Minibinder mutations against a Stage 0 sporulation protein A homolog

The target was the Stage 0 sporulation protein A homolog from Clostridiales bacterium.

Target sequence: MIQEICVIDDNGADLIVDIRKAFMEKQEKIKLTLKNTKQLEDVLDMIPNLIIINEDKLEINIYDMVKQIRNDDNNSITPIIVVSSNSSKRHAIDVMKEMVQYYIRRPFESEYVYYLIKNFLELLQINRRISPLTGLPRKCTNTSRNKKENIKKRKISECYI

Starting binder: SRAMIRRILRIYFALRRILRRLRRAGGPASKRLAKIVRRIVIMLYRMLRENGEYDLDNDPNEQ

Computed backbone of the complex, before any changes:
């Protein structure tokens, strides 16, 4: 299955273009969708495999956006990566405390971000194959979904088309 | 069949419009119906995504 990444970006298309180029250069297939803050409900209805948020010039506070995502039952555990020009380590820690998996500061290396995304998506695929498949992301309200021993078994199943 | 997929696409976009209207209405009955409609929208989205590379973002009836 093709993995789906939704990029939430109010500051144009430079980030999604960079991501698309990186995946094309590696001959990897992926579905990339660009949305803005006003389209957040559409993002939540997609239940993407990964949400990437460009914090730069975001129309709402990043904490409010993450809260809205986590308050949706179908996206309570959807992985989130935040990309930001804000270099404050305190800010990065505060953002990651809100169930954000990665905080990427600008400037960044495109290849580094490519492998960060690819390795993370591979980890999700391994976890789905070893754990009973649910089909849709589940909430992890009172159980640990992170079976760290499963991280060692990476399989790449999303390279087609 | 292509005719079936095109019909499903039209239903998908119509239900997205209905879902938006239900969310704006905001009452308890509208919220209950929105949950049902949303499940159908999610199911159709997944089906359409698995059956081809259709533009599921741009509703042809919305400008």
């Amino acid at each position: 299955m093709i993995q789906e990444i939704c990029v939430i970006d109010d500051n144009g298309a430079d980030l999604i273009v960079d991501i698309r180029k990186a995946f094309m250069e590696k001959q990897e297939k992926i579905k990339l969708t660009l949305k803005n803050t006003k389209q957040l409900e559409d993002v939540l209805d997609m239940i993407p495999n990964l949400i990437i948020i460009n914090e730069d010039k975001l129309e709402i506070n990043i904490y409010d956006m993450v809260k809205q995502i986590r308050n949706d039952d179908n996206n309570s555990i959807t992985p989130i990566i935040v990309v930001s020009s804000n270099s404050s380590k305190r800010h990065a820690i505060d953002v990651m405390k809100e169930m954000v998996q990665y905080y990427i500061r600008r400037p960044f290396e495109s290849e580094y971000v490519y492998y960060l995304i690819k390795n993370f998506l591979e980890l999700l695929q391994i976890n789905r194959r070893i754990s009973p498949l649910t089909g849709l992301p589940r909430k992890c309200t009172n159980t640990s979904r992170n079976k760290k021993e499963n991280i060692k078994k990476r399989k790449i199943s999303e390279c087609y088309i | 069949s292509r005719a079936m997929i095109r019909r499903i696409l039209r239903i998908y976009f119509a239900l997205r419009r209905i879902l938006r209207r239900l969310r704006r209405a905001g009452g308890p009955a509208s919220k209950r119906l929105a949950k049902i409609v949303r499940r159908i929208v999610i199911m159709l989205y997944r089906m359409l995504r698995e059956n081809g590379e259709y533009d599921l973002d741009n509703d042809p009836n919305e400008q």

All structures and binding outcomes here were predictions, with no experimental measurements behind them.

Step 1 evaluated I to M at position 42, in the binder's second helix, where isoleucine rested against target I47. This binder was predicted to bind far more weakly than the running best, then the starting design. It had no reliable pose; perhaps flexible methionine fitted less snugly than the branched side chain.

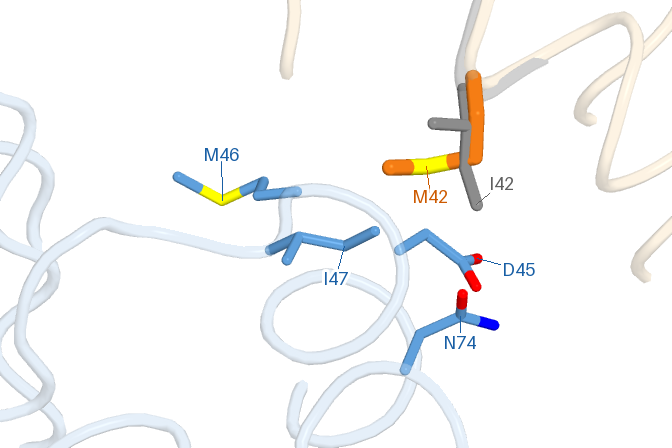
I to M at position 42, overlaid on the earlier pose, with the old side chain gray, the new one orange and target D45, M46, I47 and N74 blue. These views use one predicted model apiece and draw its polar contacts as dashes; the description keeps to bonds found in a majority of the models.

Step 2 changed R to I at position 46, where the second-helix arginine only grazed target I47. This yielded a binder expected to grip less firmly than the running best. Its placement was uncertain, and so faint an original contact did not explain the loss.

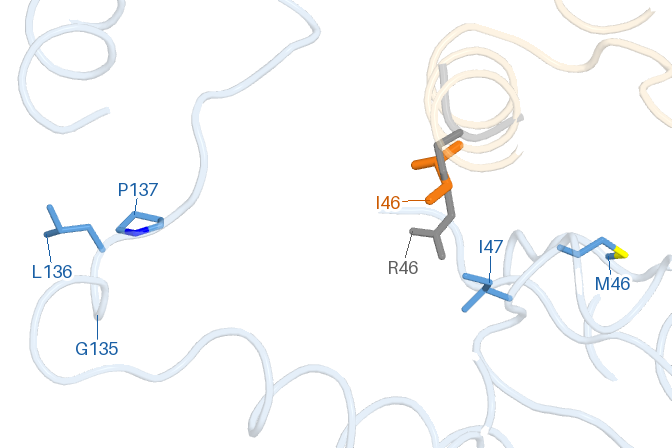
R to I at position 46, near target M46, I47 and L136.

Step 3 changed Y to F at position 54, a loop site without lasting target contact. With this mutation included, the binder was predicted to track the running best closely. Phenylalanine also stayed unengaged, suggesting that the tyrosine hydroxyl contributed little. The mutation was not kept.

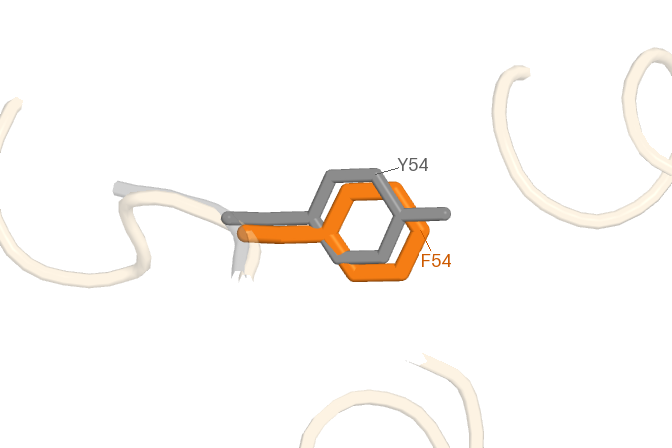
Y to F at position 54, with no target residue close enough to show.

Step 4 combined R to M at position 16 with D to Y at position 57. The first-helix arginine had brushed target D42, and the loop aspartate had formed a salt bridge with target K35. By the model's reckoning, the variant was a much weaker binder than the running best. No dependable pose emerged. Losing complementary charge at either site could have been responsible.

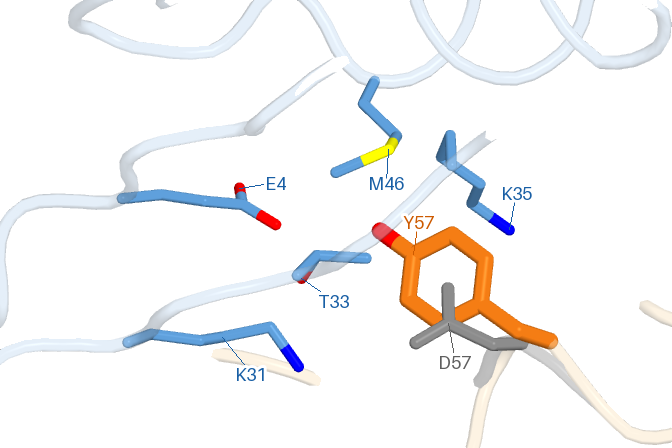
D to Y at position 57, overlaid on the earlier pose, near target K31, T33 and K35.

Step 5 paired R to Q at position 20 with R to E at position 49. Binder R20, in the first helix, had paired with target D42. Binder R49, in the second, had salt-bridged target E4, leaned on target K31 and hydrogen-bonded to the target's I2 backbone. With these mutations, the predicted hold loosened greatly. The variant could not be placed confidently. Glutamate probably repelled target E4, although neither mutation was tested alone.

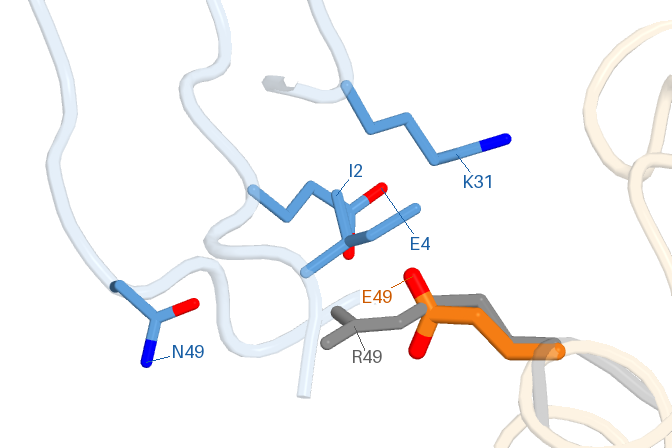
R to E at position 49, overlaid on the earlier pose, near target I2, E4 and K31.

Step 6 evaluated E to D at position 50, where the second-helix glutamate lay against target M1. This binder was computed to bind more weakly than the running best. Its pose was unresolved. Aspartate kept the charge, so its shorter reach or poorer fit in a helix may have mattered.

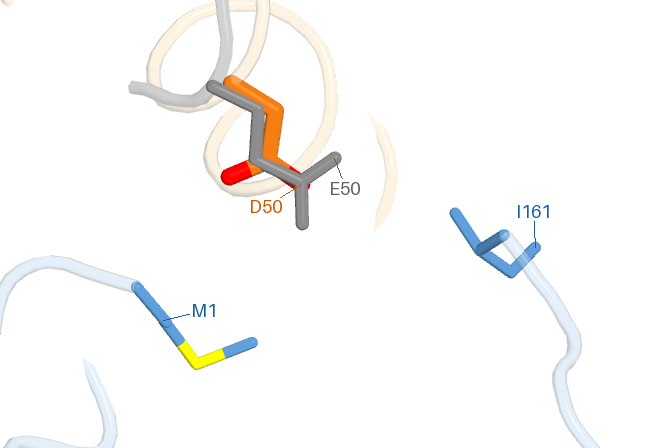
E to D at position 50, near target M1 and I161.

Step 7 changed R to K at position 38 and E to D at position 53. From the second helix, the arginine had salt-bridged target D45 and D72, touched target N74 and hydrogen-bonded to the target's L44 backbone; the loop glutamate had skimmed target I2. The pair yielded a binder predicted to grip far less firmly than the running best. No trustworthy pose resulted. Both charges were preserved, which suggested that side-chain geometry mattered.

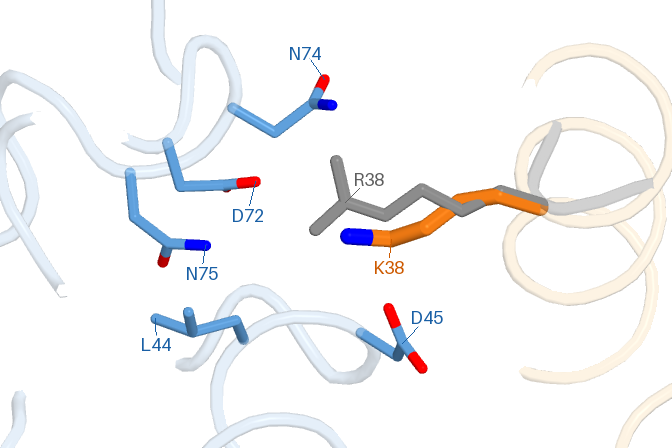
R to K at position 38, overlaid on the earlier pose, near target L44, D45 and D72.

Step 8 changed Y to Q at position 45, where the second-helix tyrosine lay against target E4 and M46 and hydrogen-bonded to the former. With this mutation included, the binder was expected to outbind the running best, and it was carried forward. Glutamine still touched target M46 and now hydrogen-bonded to the backbone of target D45 and M46, a likely source of the gain. The pose shifted: binder R23 gained a salt bridge to target E41, binder R20 lost its bridge to target D42, and binder R49 moved its backbone hydrogen bond from target I2 to target M46.

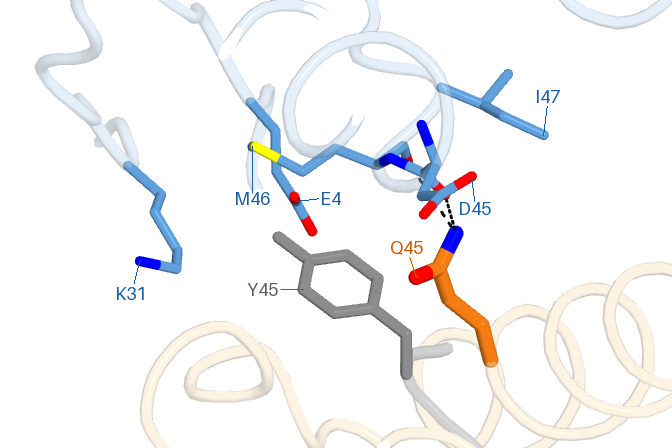
Y to Q at position 45, near target E4, D45 and M46.

Step 9 combined R to S at position 23 with E to L at position 50. The first-helix arginine had salt-bridged target E41 and D45, while the glutamate no longer had a steady partner. By the model's reckoning, this was a far weaker binder than the running best. It lacked a reliable pose, plausibly because short, neutral serine could not replace those bridges, though leucine may have contributed.

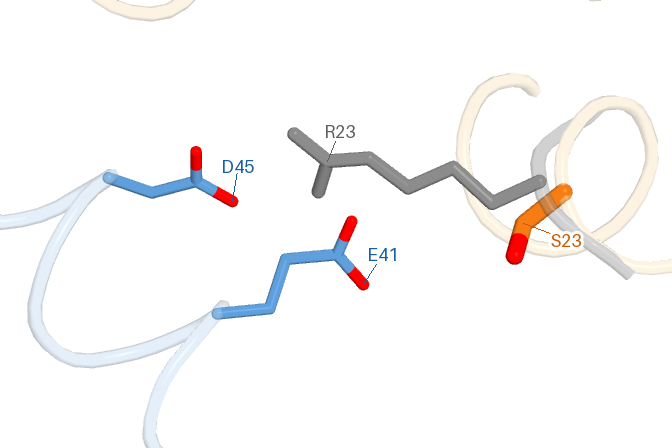
R to S at position 23, overlaid on the earlier pose, near target E41 and D45.

Step 10 paired R to K at position 38 with Q to I at position 45. The arginine had engaged target L44, D45 and D72, and the glutamine target D45 and M46. With these mutations, the modelled hold loosened sharply. Lysine kept the salt bridges and isoleucine touched target M46, but neither hydrogen-bonded to the target backbone. That loss apparently outweighed new contacts from binder R16 to target D42 and binder E53 to target I2.

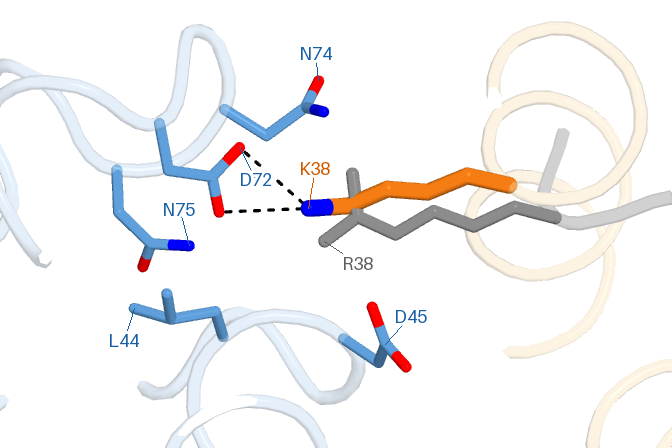
R to K at position 38, near target L44, D45 and D72.

Step 11 evaluated R to H at position 23, the partner of target E41 and D45, together with E to R at position 50, which was unengaged. This binder was predicted to bind far more weakly than the running best. Its placement was unclear. Histidine, shorter and mostly uncharged, probably served those acids poorly, although position 50 had again changed too.

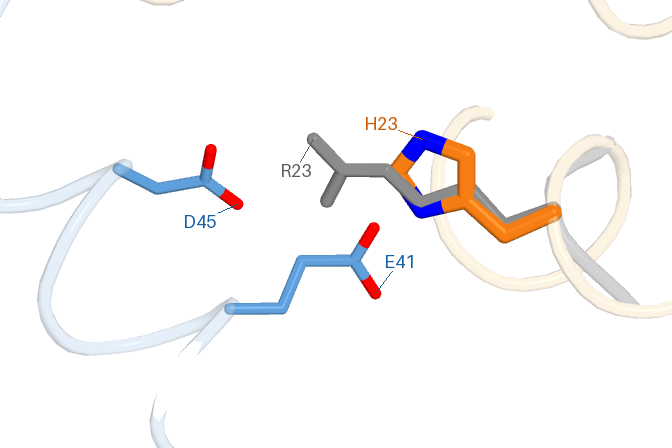
R to H at position 23, overlaid on the earlier pose, near target E41 and D45.

Step 12 changed N to H at position 51, a second-helix site with no persistent target contact. This yielded a binder expected to grip about as firmly as the running best, and it was not kept. Histidine found no partner either, likely explaining the tolerance, though binder E53 now touched target I2.

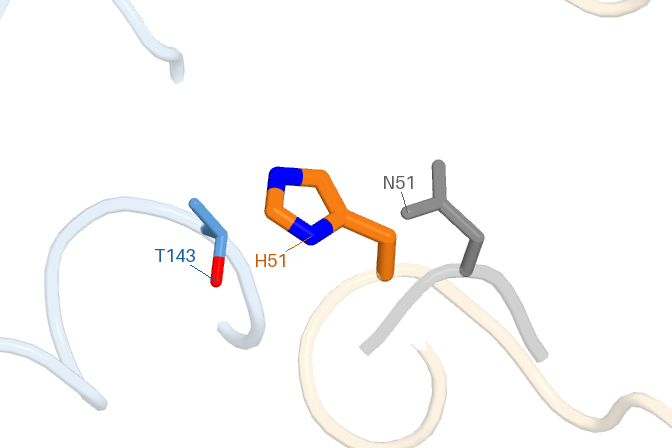
N to H at position 51, near target T143.

Step 13 combined R to K at position 20, by then unengaged, with Q to R at position 45, which had bonded to the backbone of target D45 and M46. With both included, the binder was predicted to outbind the running best by a wide margin, and both were carried forward. Binder K20 made no steady contact. Binder R45 kept the hydrogen bond to target M46, lay against target M46 and I47, and salt-bridged target E4, despite the nearby positive charge of target K31. Binder R46 and R49 also settled against target I47. Arginine's combination of reach, charge and hydrogen bonding was the likelier cause.

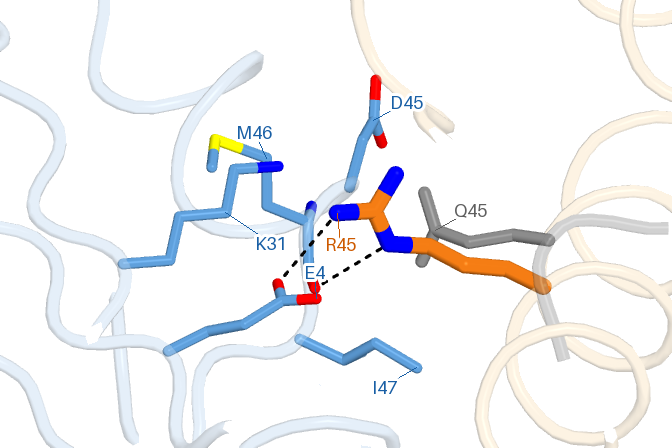
Q to R at position 45, near target E4, K31, M46 and I47.

Step 14 changed R to L at position 49. The arginine had salt-bridged target E4, pressed on target I47 and hydrogen-bonded to the backbone of target M46 and I47. By the model's reckoning, the variant was a much weaker binder than the running best. Leucine merely touched target K31, and binder R45 lost its backbone bond, although binder R38 gained a hydrogen bond to target N74. A nonpolar side chain seemingly could not sustain this polar network.

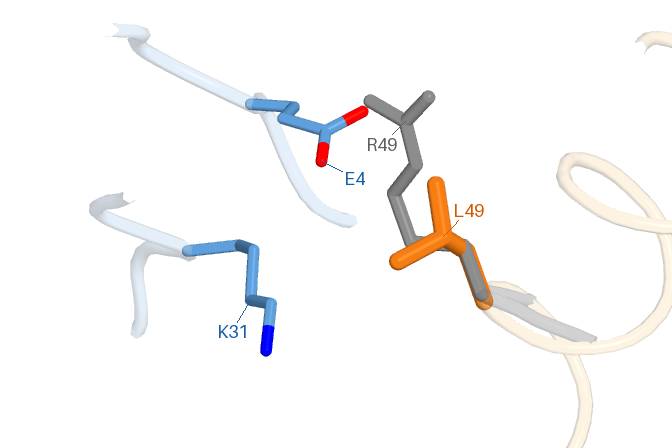
R to L at position 49, with the old binder overlaid on the new pose, near target E4 and K31.

Step 15 changed R to K at position 38 and R to K at position 49. Both arginines had combined salt bridges with hydrogen bonds to the target backbone. With the lysines, the computed hold loosened greatly. The bridges to target D45, D72 and E4 survived and binder I42 gained contact with target D45, but the backbone bonds vanished, as did packing from position 49 on target I47. Lysine's amine probably could not serve as many partners as arginine's broad guanidinium group.

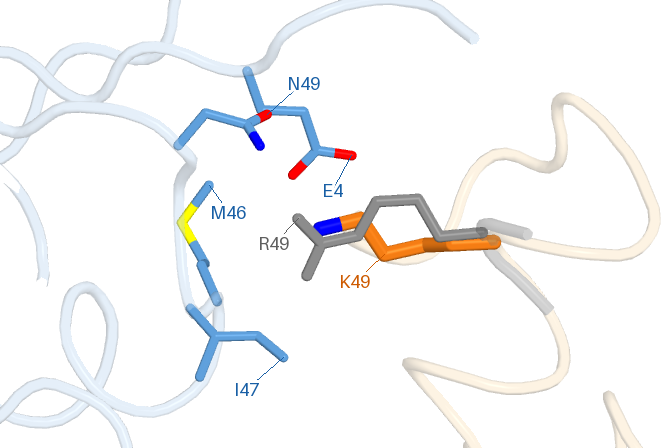
R to K at position 49, near target E4, M46 and I47.

Step 16 evaluated R to Y at position 45, where arginine had engaged target E4, M46 and I47. This binder was predicted to bind far more weakly than the running best. Tyrosine touched target M46 and hydrogen-bonded to target E4, without the salt bridge or backbone bond. The pose shifted, restoring starting contacts such as binder D57 with target K35, while binder R23 lost its bridge to target E41. Since binder K20 remained, this pointed to binder R45 as the source of the gain in step 13.

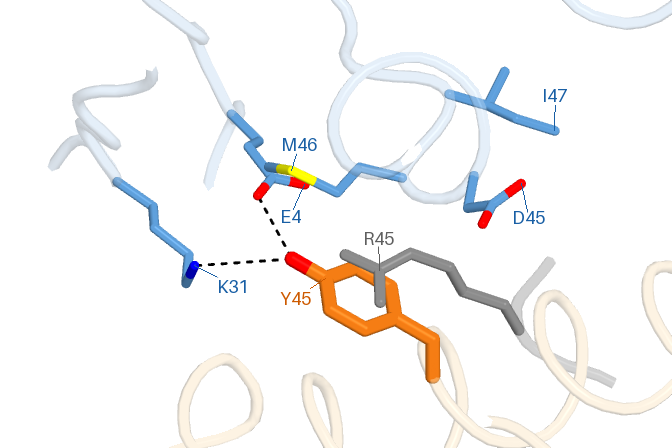
R to Y at position 45, near target E4, M46 and I47.

The overall best came from step 13 and was predicted to bind far better than the start. Its net mutations were R to K at position 20 and Y to R at position 45.

Final binder: SRAMIRRILRIYFALRRILKRLRRAGGPASKRLAKIVRRIVIMLRRMLRENGEYDLDNDPNEQ

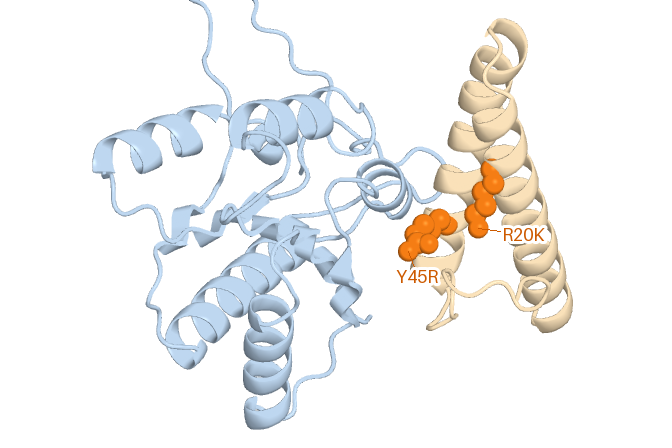
The whole final complex, with the target pale blue, the binder pale orange and side chains that differ from the start as orange spheres.

The predictions favored a binder that met this target's acids and accessible backbone with arginines: binder R23 facing target E41 and D45, binder R38 reaching target D45, D72 and the L44 backbone, and binder R45 and R49 sharing target E4 and the M46 backbone. Support was clearest for positions 45 and 49, since 23 and 38 were never mutated alone. Against target I47, the predictions preferred isoleucine to methionine at binder position 42 and arginine to isoleucine at 46, while positions 51 and 54 tolerated the mutations tried. They argued against tyrosine at 45, leucine at 49 and, more tentatively, short neutral residues at 23 or lysine where arginine also bonded to the target backbone.